Researcher: The target is N-acetylmuramoyl-L-alanine amidase: MSNPSRYAVTLPGVPGTHAPPEVVIVHATGEMTANGPVYADPPGTFRVEIAGETARPLAEPSGPGQHTCLHAVPLP

The starting nanobody, numbered sequentially like the target, is: QLQLVESGGGLVQAGGSLRLSCTASGSITEGGWFRQGPGKEREFVAMIDLSDGSTYYADSVKGRFTISRDNAKNTLYLQMNSLKSEDTAVYYCAAVAEDSPIILVWGKGTRVTVSS

A model of the two together, with the target as the first chain:
């Protein structure tokens, strides 16, 4: 029932590469939006709202109507 | 650059035991195990913070599974005892490289099947 302290968030893969997508560890910030709690990487440059097992980045979208949903796995 | 290689999976009867191994290609600061059962999302199983030795377990495995390490071999182990059919899953090693401290790397997984 308690919120996880961290999540592992899978980033989109880099087009044209064979490398697996990077997975970034984000930490609870204590902030909350209407969509859920906010998690961020340690520098604070990658910030996401977590809902269930989905992370939505708070950074500006790349275009109108674009919605990015990333897979989030809770960590202790 | 960090690579993780799991081994030790297989078929085991309920109530049995199995030990998984995960060898890392370089130094890690924390590592652990996740699993994905049939038709389910990947879930946390166990993790160890190598800086202070702290261990963490999912409630469903506490008392039955033990995570440990052999730093000389860059290897993590998951000892799984009192196995149940619901433990059937692909088990993935995951770790954080010392030189890339915000990136979690996954292994390819090793399959564990618990038969009744």
């Amino acid at each position: 029932m308690s919120n996880p302290s961290r999540y592992a968030v899978t980033l989109p893969g880099v087009p044209g590469t064979h490398a697996p997508p990077e997975v970034v560890i984000v930490h609870a910030t204590g902030e909350m939006t209407a969509n859920g709690p906010v998690y961020a990487d340690p520098p604070g440059t990658f910030r996401v709202e977590i809902a269930g097992e989905t992370a939505r980045p708070l950074a500006e979208p790349s275009g109108p109507g674009q919605h990015t949903c990333l897979h989030a796995v809770p960590l202790p | 650059q960090l690579q993780l290689v799991e081994s030790g999976g297989g078929l085991v009867q309920a109530g049995g035991s199995l030990r998984l191994s995960c060898t890392a290609s370089g130094s890690i600061t924390e590592g652990g195990w996740f699993r994905q059962g049939p038709g389910k999302e990947r879930e946390f199983v166990a993790m160890i913070d190598l800086s202070d030795g702290s261990t963490y377990y999912a409630d469903s495995v506490k008392g039955r599974f033990t995570i440990s390490r052999d730093n000389a071999k860059n290897t993590l182990y998951l000892q799984m005892n009192s196995l149940k059919s619901e433990d059937t899953a692909v088990y993935y090693c995951a770790a954080v490289a010392e030189d890339s401290p915000i990136i979690l790397v996954w292994g390819k997984g090793t399959r564990v099947t618990v038969s009744s």

Modeller: Every structure and binding outcome here is a computed prediction, not a measurement.

Researcher: What happens with I102L and L104G in the binder?

Modeller: The starting design has no reliable placement, so the old contacts are unknown. The mutant is predicted to bind worse and cannot be placed either, leaving the cause open. The start remains our template, the best design so far.

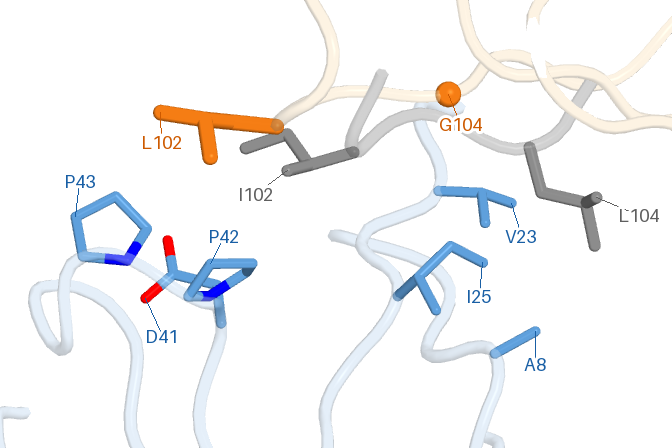
I102L and L104G near target V23, I25 and P42, with old side chains gray, new ones orange and target residues blue. Throughout, dashed lines are the polar contacts of just the one model drawn; a bond that most other predictions lack is treated as absent in the text.

Researcher: And E30Y with L104I?

Modeller: Again, neither old residue has known contacts. This pair comes out behind in the prediction, with no dependable structure to explain why.

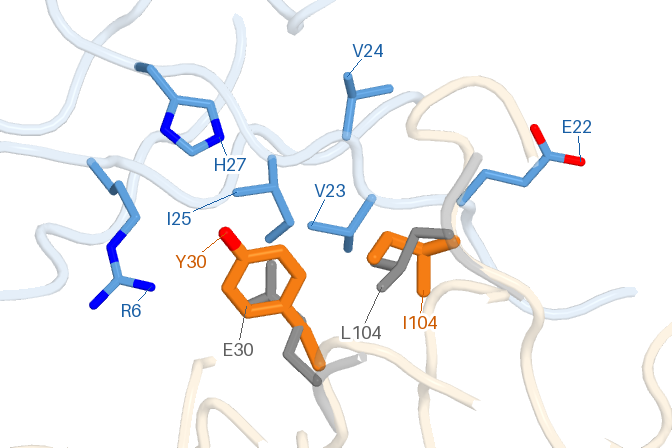
E30Y and L104I near target R6, V23 and I25, with the old binder laid onto the new pose.

Researcher: What about L104D alone, replacing that leucine with an acid?

Modeller: It is predicted to be deleterious. The position may prefer a hydrophobic side chain, though no contacts are available to confirm that.

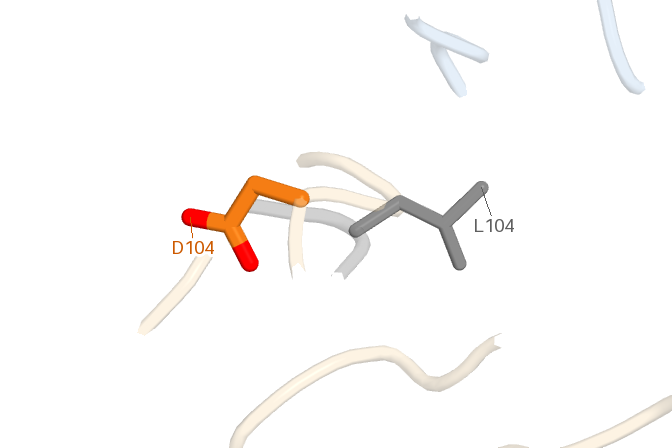
L104D, with the old binder laid onto the new pose and no target residue near enough to draw.

Researcher: How do I102V and I103Y fare, replacing two isoleucines whose partners are unknown?

Modeller: The mutant is predicted to bind better and becomes the template. It has a defined placement: V102 forms a backbone-to-backbone hydrogen bond with target I25, and Y103 rests against target E22 and V24. The broad ring may help seat the loop along that target strand, but neither mutation is tested alone.

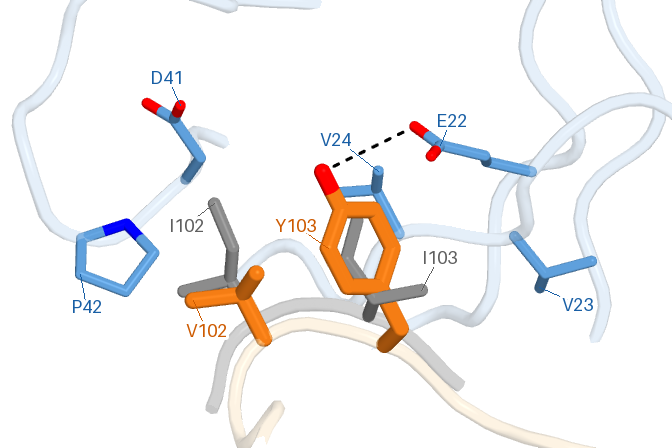
I102V and I103Y beside target E22, V24 and P42.

Researcher: Binder V96 only grazes target I25. What does V96M do?

Modeller: It comes out far behind in the prediction, and the placement becomes uncertain. Perhaps the longer methionine lacks room or disturbs the binding loop.

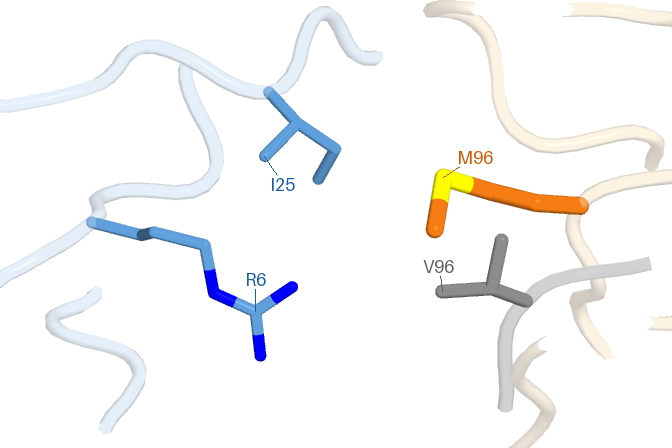
V96M near target R6 and I25.

Researcher: What about Y103V with L104D?

Modeller: Y103 lies against target E22 and V24, while L104 touches target I25 and shares a backbone hydrogen bond with target V23. Replacing both is predicted to be strongly deleterious. No reliable complex emerges, plausibly because a ring is lost and a charge meets a hydrophobic surface.

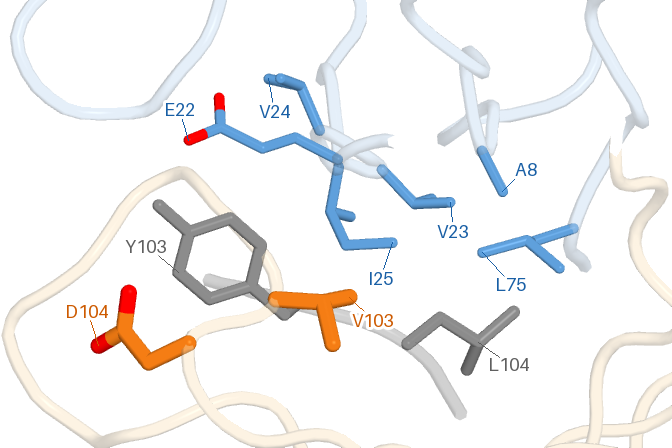
Y103V and L104D beside target E22, V23, V24 and I25.

Researcher: And P101T, Y103H and L104N together?

Modeller: P101 just brushes target I25, and the other two line target residues 22 to 25. Predicted binding is much worse, with no trustworthy contacts. A more polar loop may suit this strand poorly, although losing proline's rigidity could also matter.

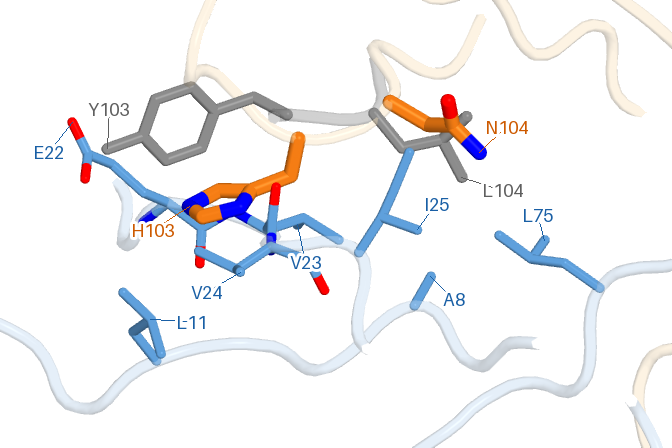
Y103H and L104N near target E22, V24 and I25, with the mutant laid onto the template's pose.

Researcher: Binder V96 and V102 both meet target I25, one lightly and one through its backbone. What of V96W with V102W?

Modeller: That mutant falls far behind in the prediction and has no settled position. Two tryptophans may be too bulky here.

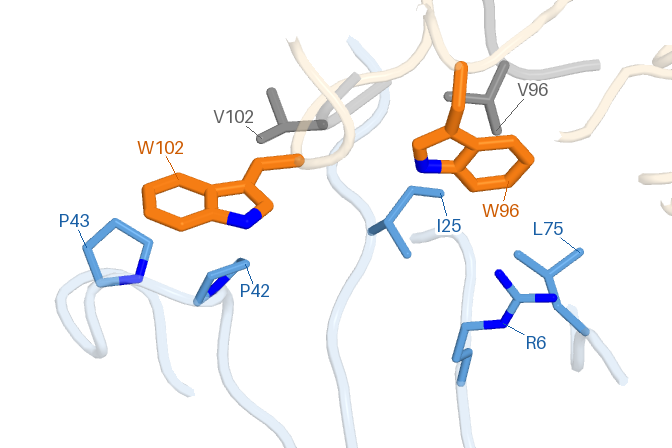
V96W and V102W near target R6, I25 and P42.

Researcher: How about M47Y, V102Y and Y103L?

Modeller: M47 touches target P76, V102 bonds to the backbone of target I25, and Y103 covers target E22 and V24. The combination is predicted to be beneficial and becomes the template. Y47 still touches P76, and L103 retains only V24. Y102 keeps the backbone bond and reaches target P42 and P43. Aromatic rings often sit well against prolines, which may contribute, but the three effects cannot be separated.

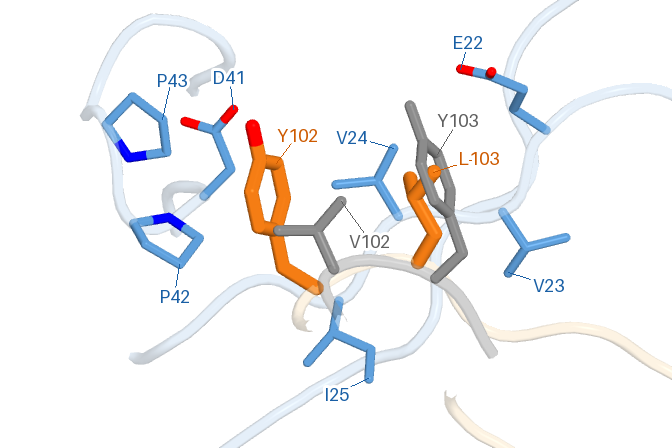
V102Y and Y103L near target V24, I25, P42 and P43.

Researcher: What follows from Y47M with L104Y?

Modeller: Y47 meets target P76, and L104 nestles against target V23 and I25 while making its backbone bond. The mutant is predicted to bind much worse, and its contacts are unresolved. Since an earlier template accommodates M47, the larger ring at 104 is the likelier problem.

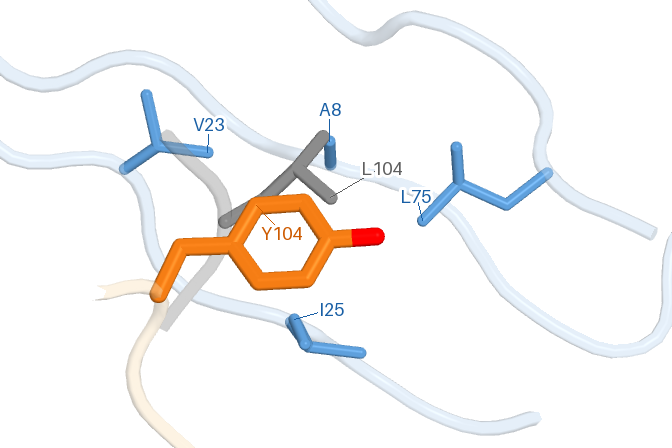
L104Y among target A8, V23, I25 and L75.

Researcher: And V96Y, Y102F and L103V?

Modeller: V96 skims target I25, Y102 meets target I25, P42 and P43, and L103 touches target V24. Together the mutations are predicted to be strongly deleterious, leaving no clear arrangement. Crowding at 96 would fit the methionine and tryptophan results, though the other mutations may contribute.

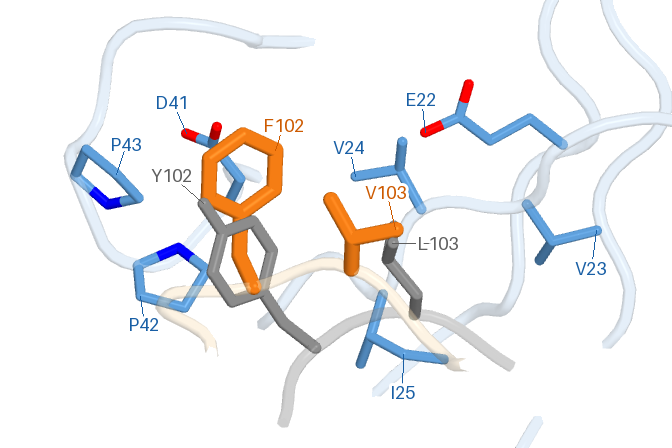
Y102F and L103V near target V24, I25, P42 and P43.

Researcher: Binder Y47 and Y102 both lean on target prolines. What about Y47L with Y102L?

Modeller: The prediction puts this mutant far behind, without a credible placement. Branched leucines may fit those prolines less well than flat rings do.

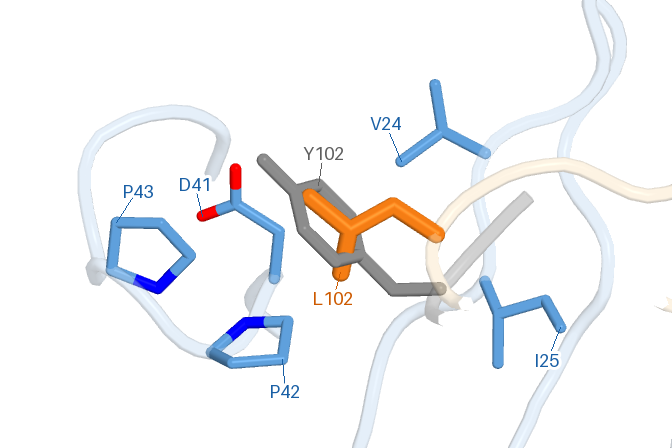
Y102L beside target I25, P42 and P43.

Researcher: What do E30D, Y47V and Y102F do?

Modeller: E30 forms a salt bridge with target R6, Y47 touches target P76, and Y102 lies on target P42 and P43. This mutant is predicted to bind much worse, and its geometry is uncertain. Aspartate and valine may be too short to reach their partners, and a cost from losing the hydroxyl at 102 cannot be excluded.

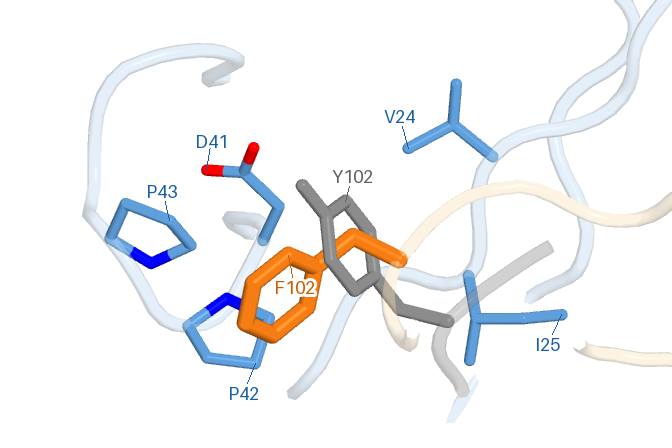
Y102F beside target I25, P42 and P43.

Researcher: And Y102H alone, changing the ring that meets target P42 and P43?

Modeller: It comes out ahead in the prediction and is carried forward. H102 keeps the backbone bond to target I25 and touches P42, but no longer P43. A smaller polar ring may suit this spot, though the contacts do not explain the gain.

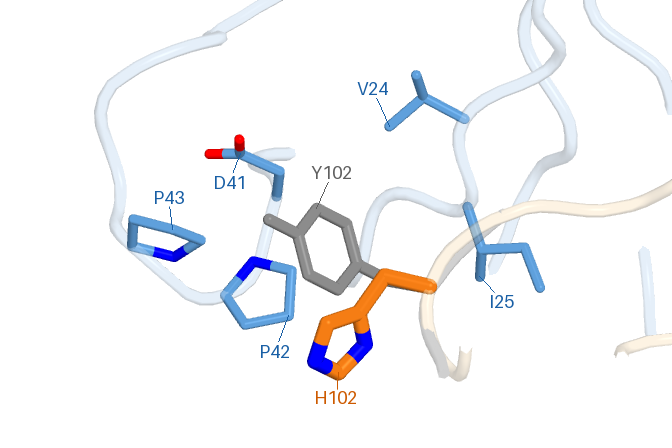
Y102H near target I25, D41, P42 and P43.

Researcher: Binder Y47 touches target P76, and L103 touches target V24. How do Y47R and L103Y fare?

Modeller: They are predicted to be beneficial together, giving a new template. R47 hydrogen-bonds to the backbone of P76, and Y103 spans target E22 and V24. These gains may outweigh two apparent costs: R47 sits near the similarly positive target R6, and binder Y56 loses contact with P76. Neither mutation can take sole credit.

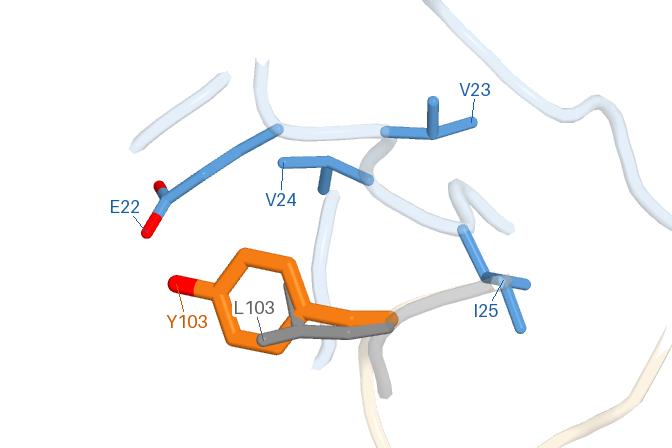
L103Y beside target E22 and V24.

Researcher: Binder L104 still sits against target V23 and I25, with its backbone bonded to V23. What does L104F do?

Modeller: Predicted binding is much worse, and the binder can no longer be placed reliably. Phenylalanine is also hydrophobic, so size and shape probably matter here too.

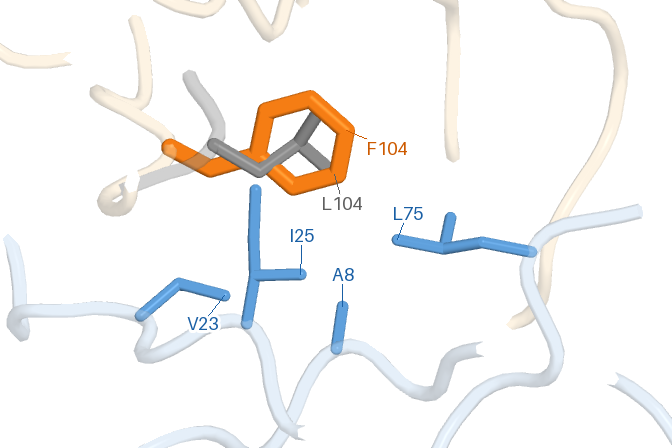
L104F among target A8, V23, I25 and L75.

Researcher: What about H102E, Y103G and L104A?

Modeller: The old residues run along target residues 22 to 25, with H102 also reaching target P42. Their replacement is predicted to be strongly deleterious, and no dependable complex results. Backbone bonds probably need support from side chains, and glycine may loosen the loop.

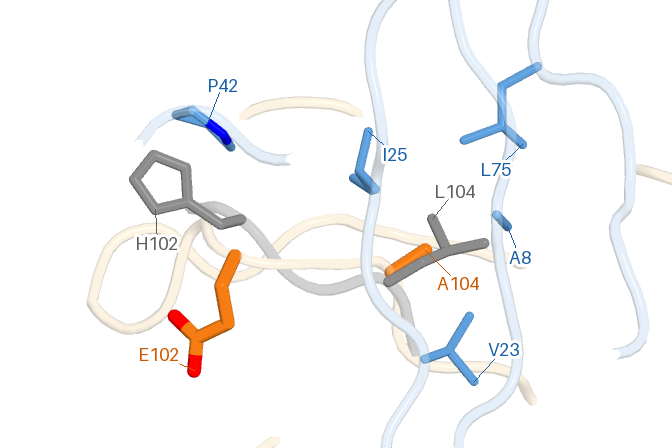
H102E and L104A near target V23, I25 and P42, with the mutant laid onto the template's pose.

Researcher: And R47Y, H102Y and L104N?

Modeller: The old residues hydrogen-bond to the target backbone at P76, I25 and V23, respectively. The mutant comes out far behind in the prediction, with its contacts undetermined. Both tyrosines appear in an earlier template, so suspicion falls mainly on the polar asparagine.

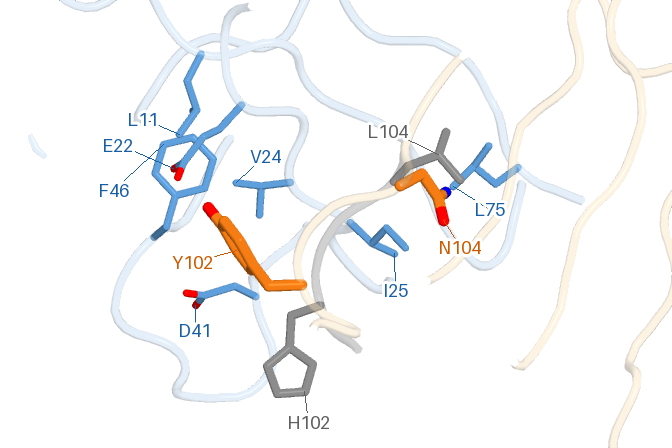
H102Y and L104N near target E22, V24 and I25, with the mutant laid onto the template's pose.

Researcher: Which design is best overall?

Modeller: It is the template carrying M47R, I102H and I103Y relative to the start. It is predicted to bind far better than the starting design, with moderate confidence in its interface: QLQLVESGGGLVQAGGSLRLSCTASGSITEGGWFRQGPGKEREFVARIDLSDGSTYYADSVKGRFTISRDNAKNTLYLQMNSLKSEDTAVYYCAAVAEDSPHYLVWGKGTRVTVSS

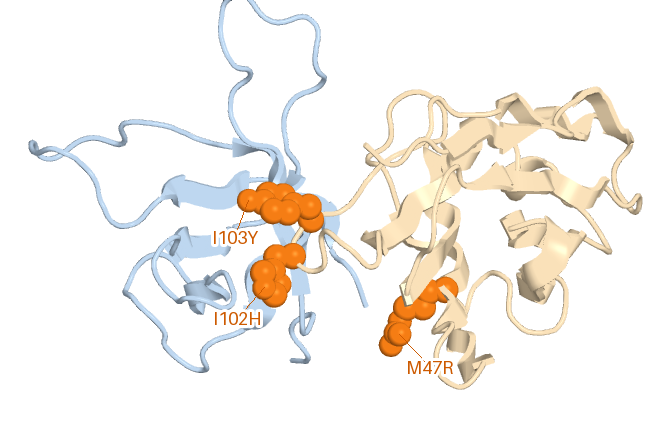
The whole final complex, with the target pale blue, the binder pale orange and side chains that differ from the start as orange spheres.

Researcher: What does this target want from a binder?

Modeller: The predictions favor a loop that pairs with the target's strand, through backbone bonds from binder 102 and 104 to target I25 and V23. They prefer histidine at 102 beside target P42 and leucine at 104 against V23 and I25. Tyrosine at 103, over target E22 and V24, and arginine at 47, bonding to target P76, also feature, though their support comes only from combined mutations.

Around that core, binder E30 pairs with target R6, F34 touches target V73 and L75, W106 meets V73, and F44 meets P76. Binder E41 lies against target E53 despite their like charges.

The predictions argue against enlarging binder V96, stripping the side chains from 102 to 104, or replacing L104. Every mutant that changes that leucine comes out behind, including those with aspartate or phenylalanine as the only mutation.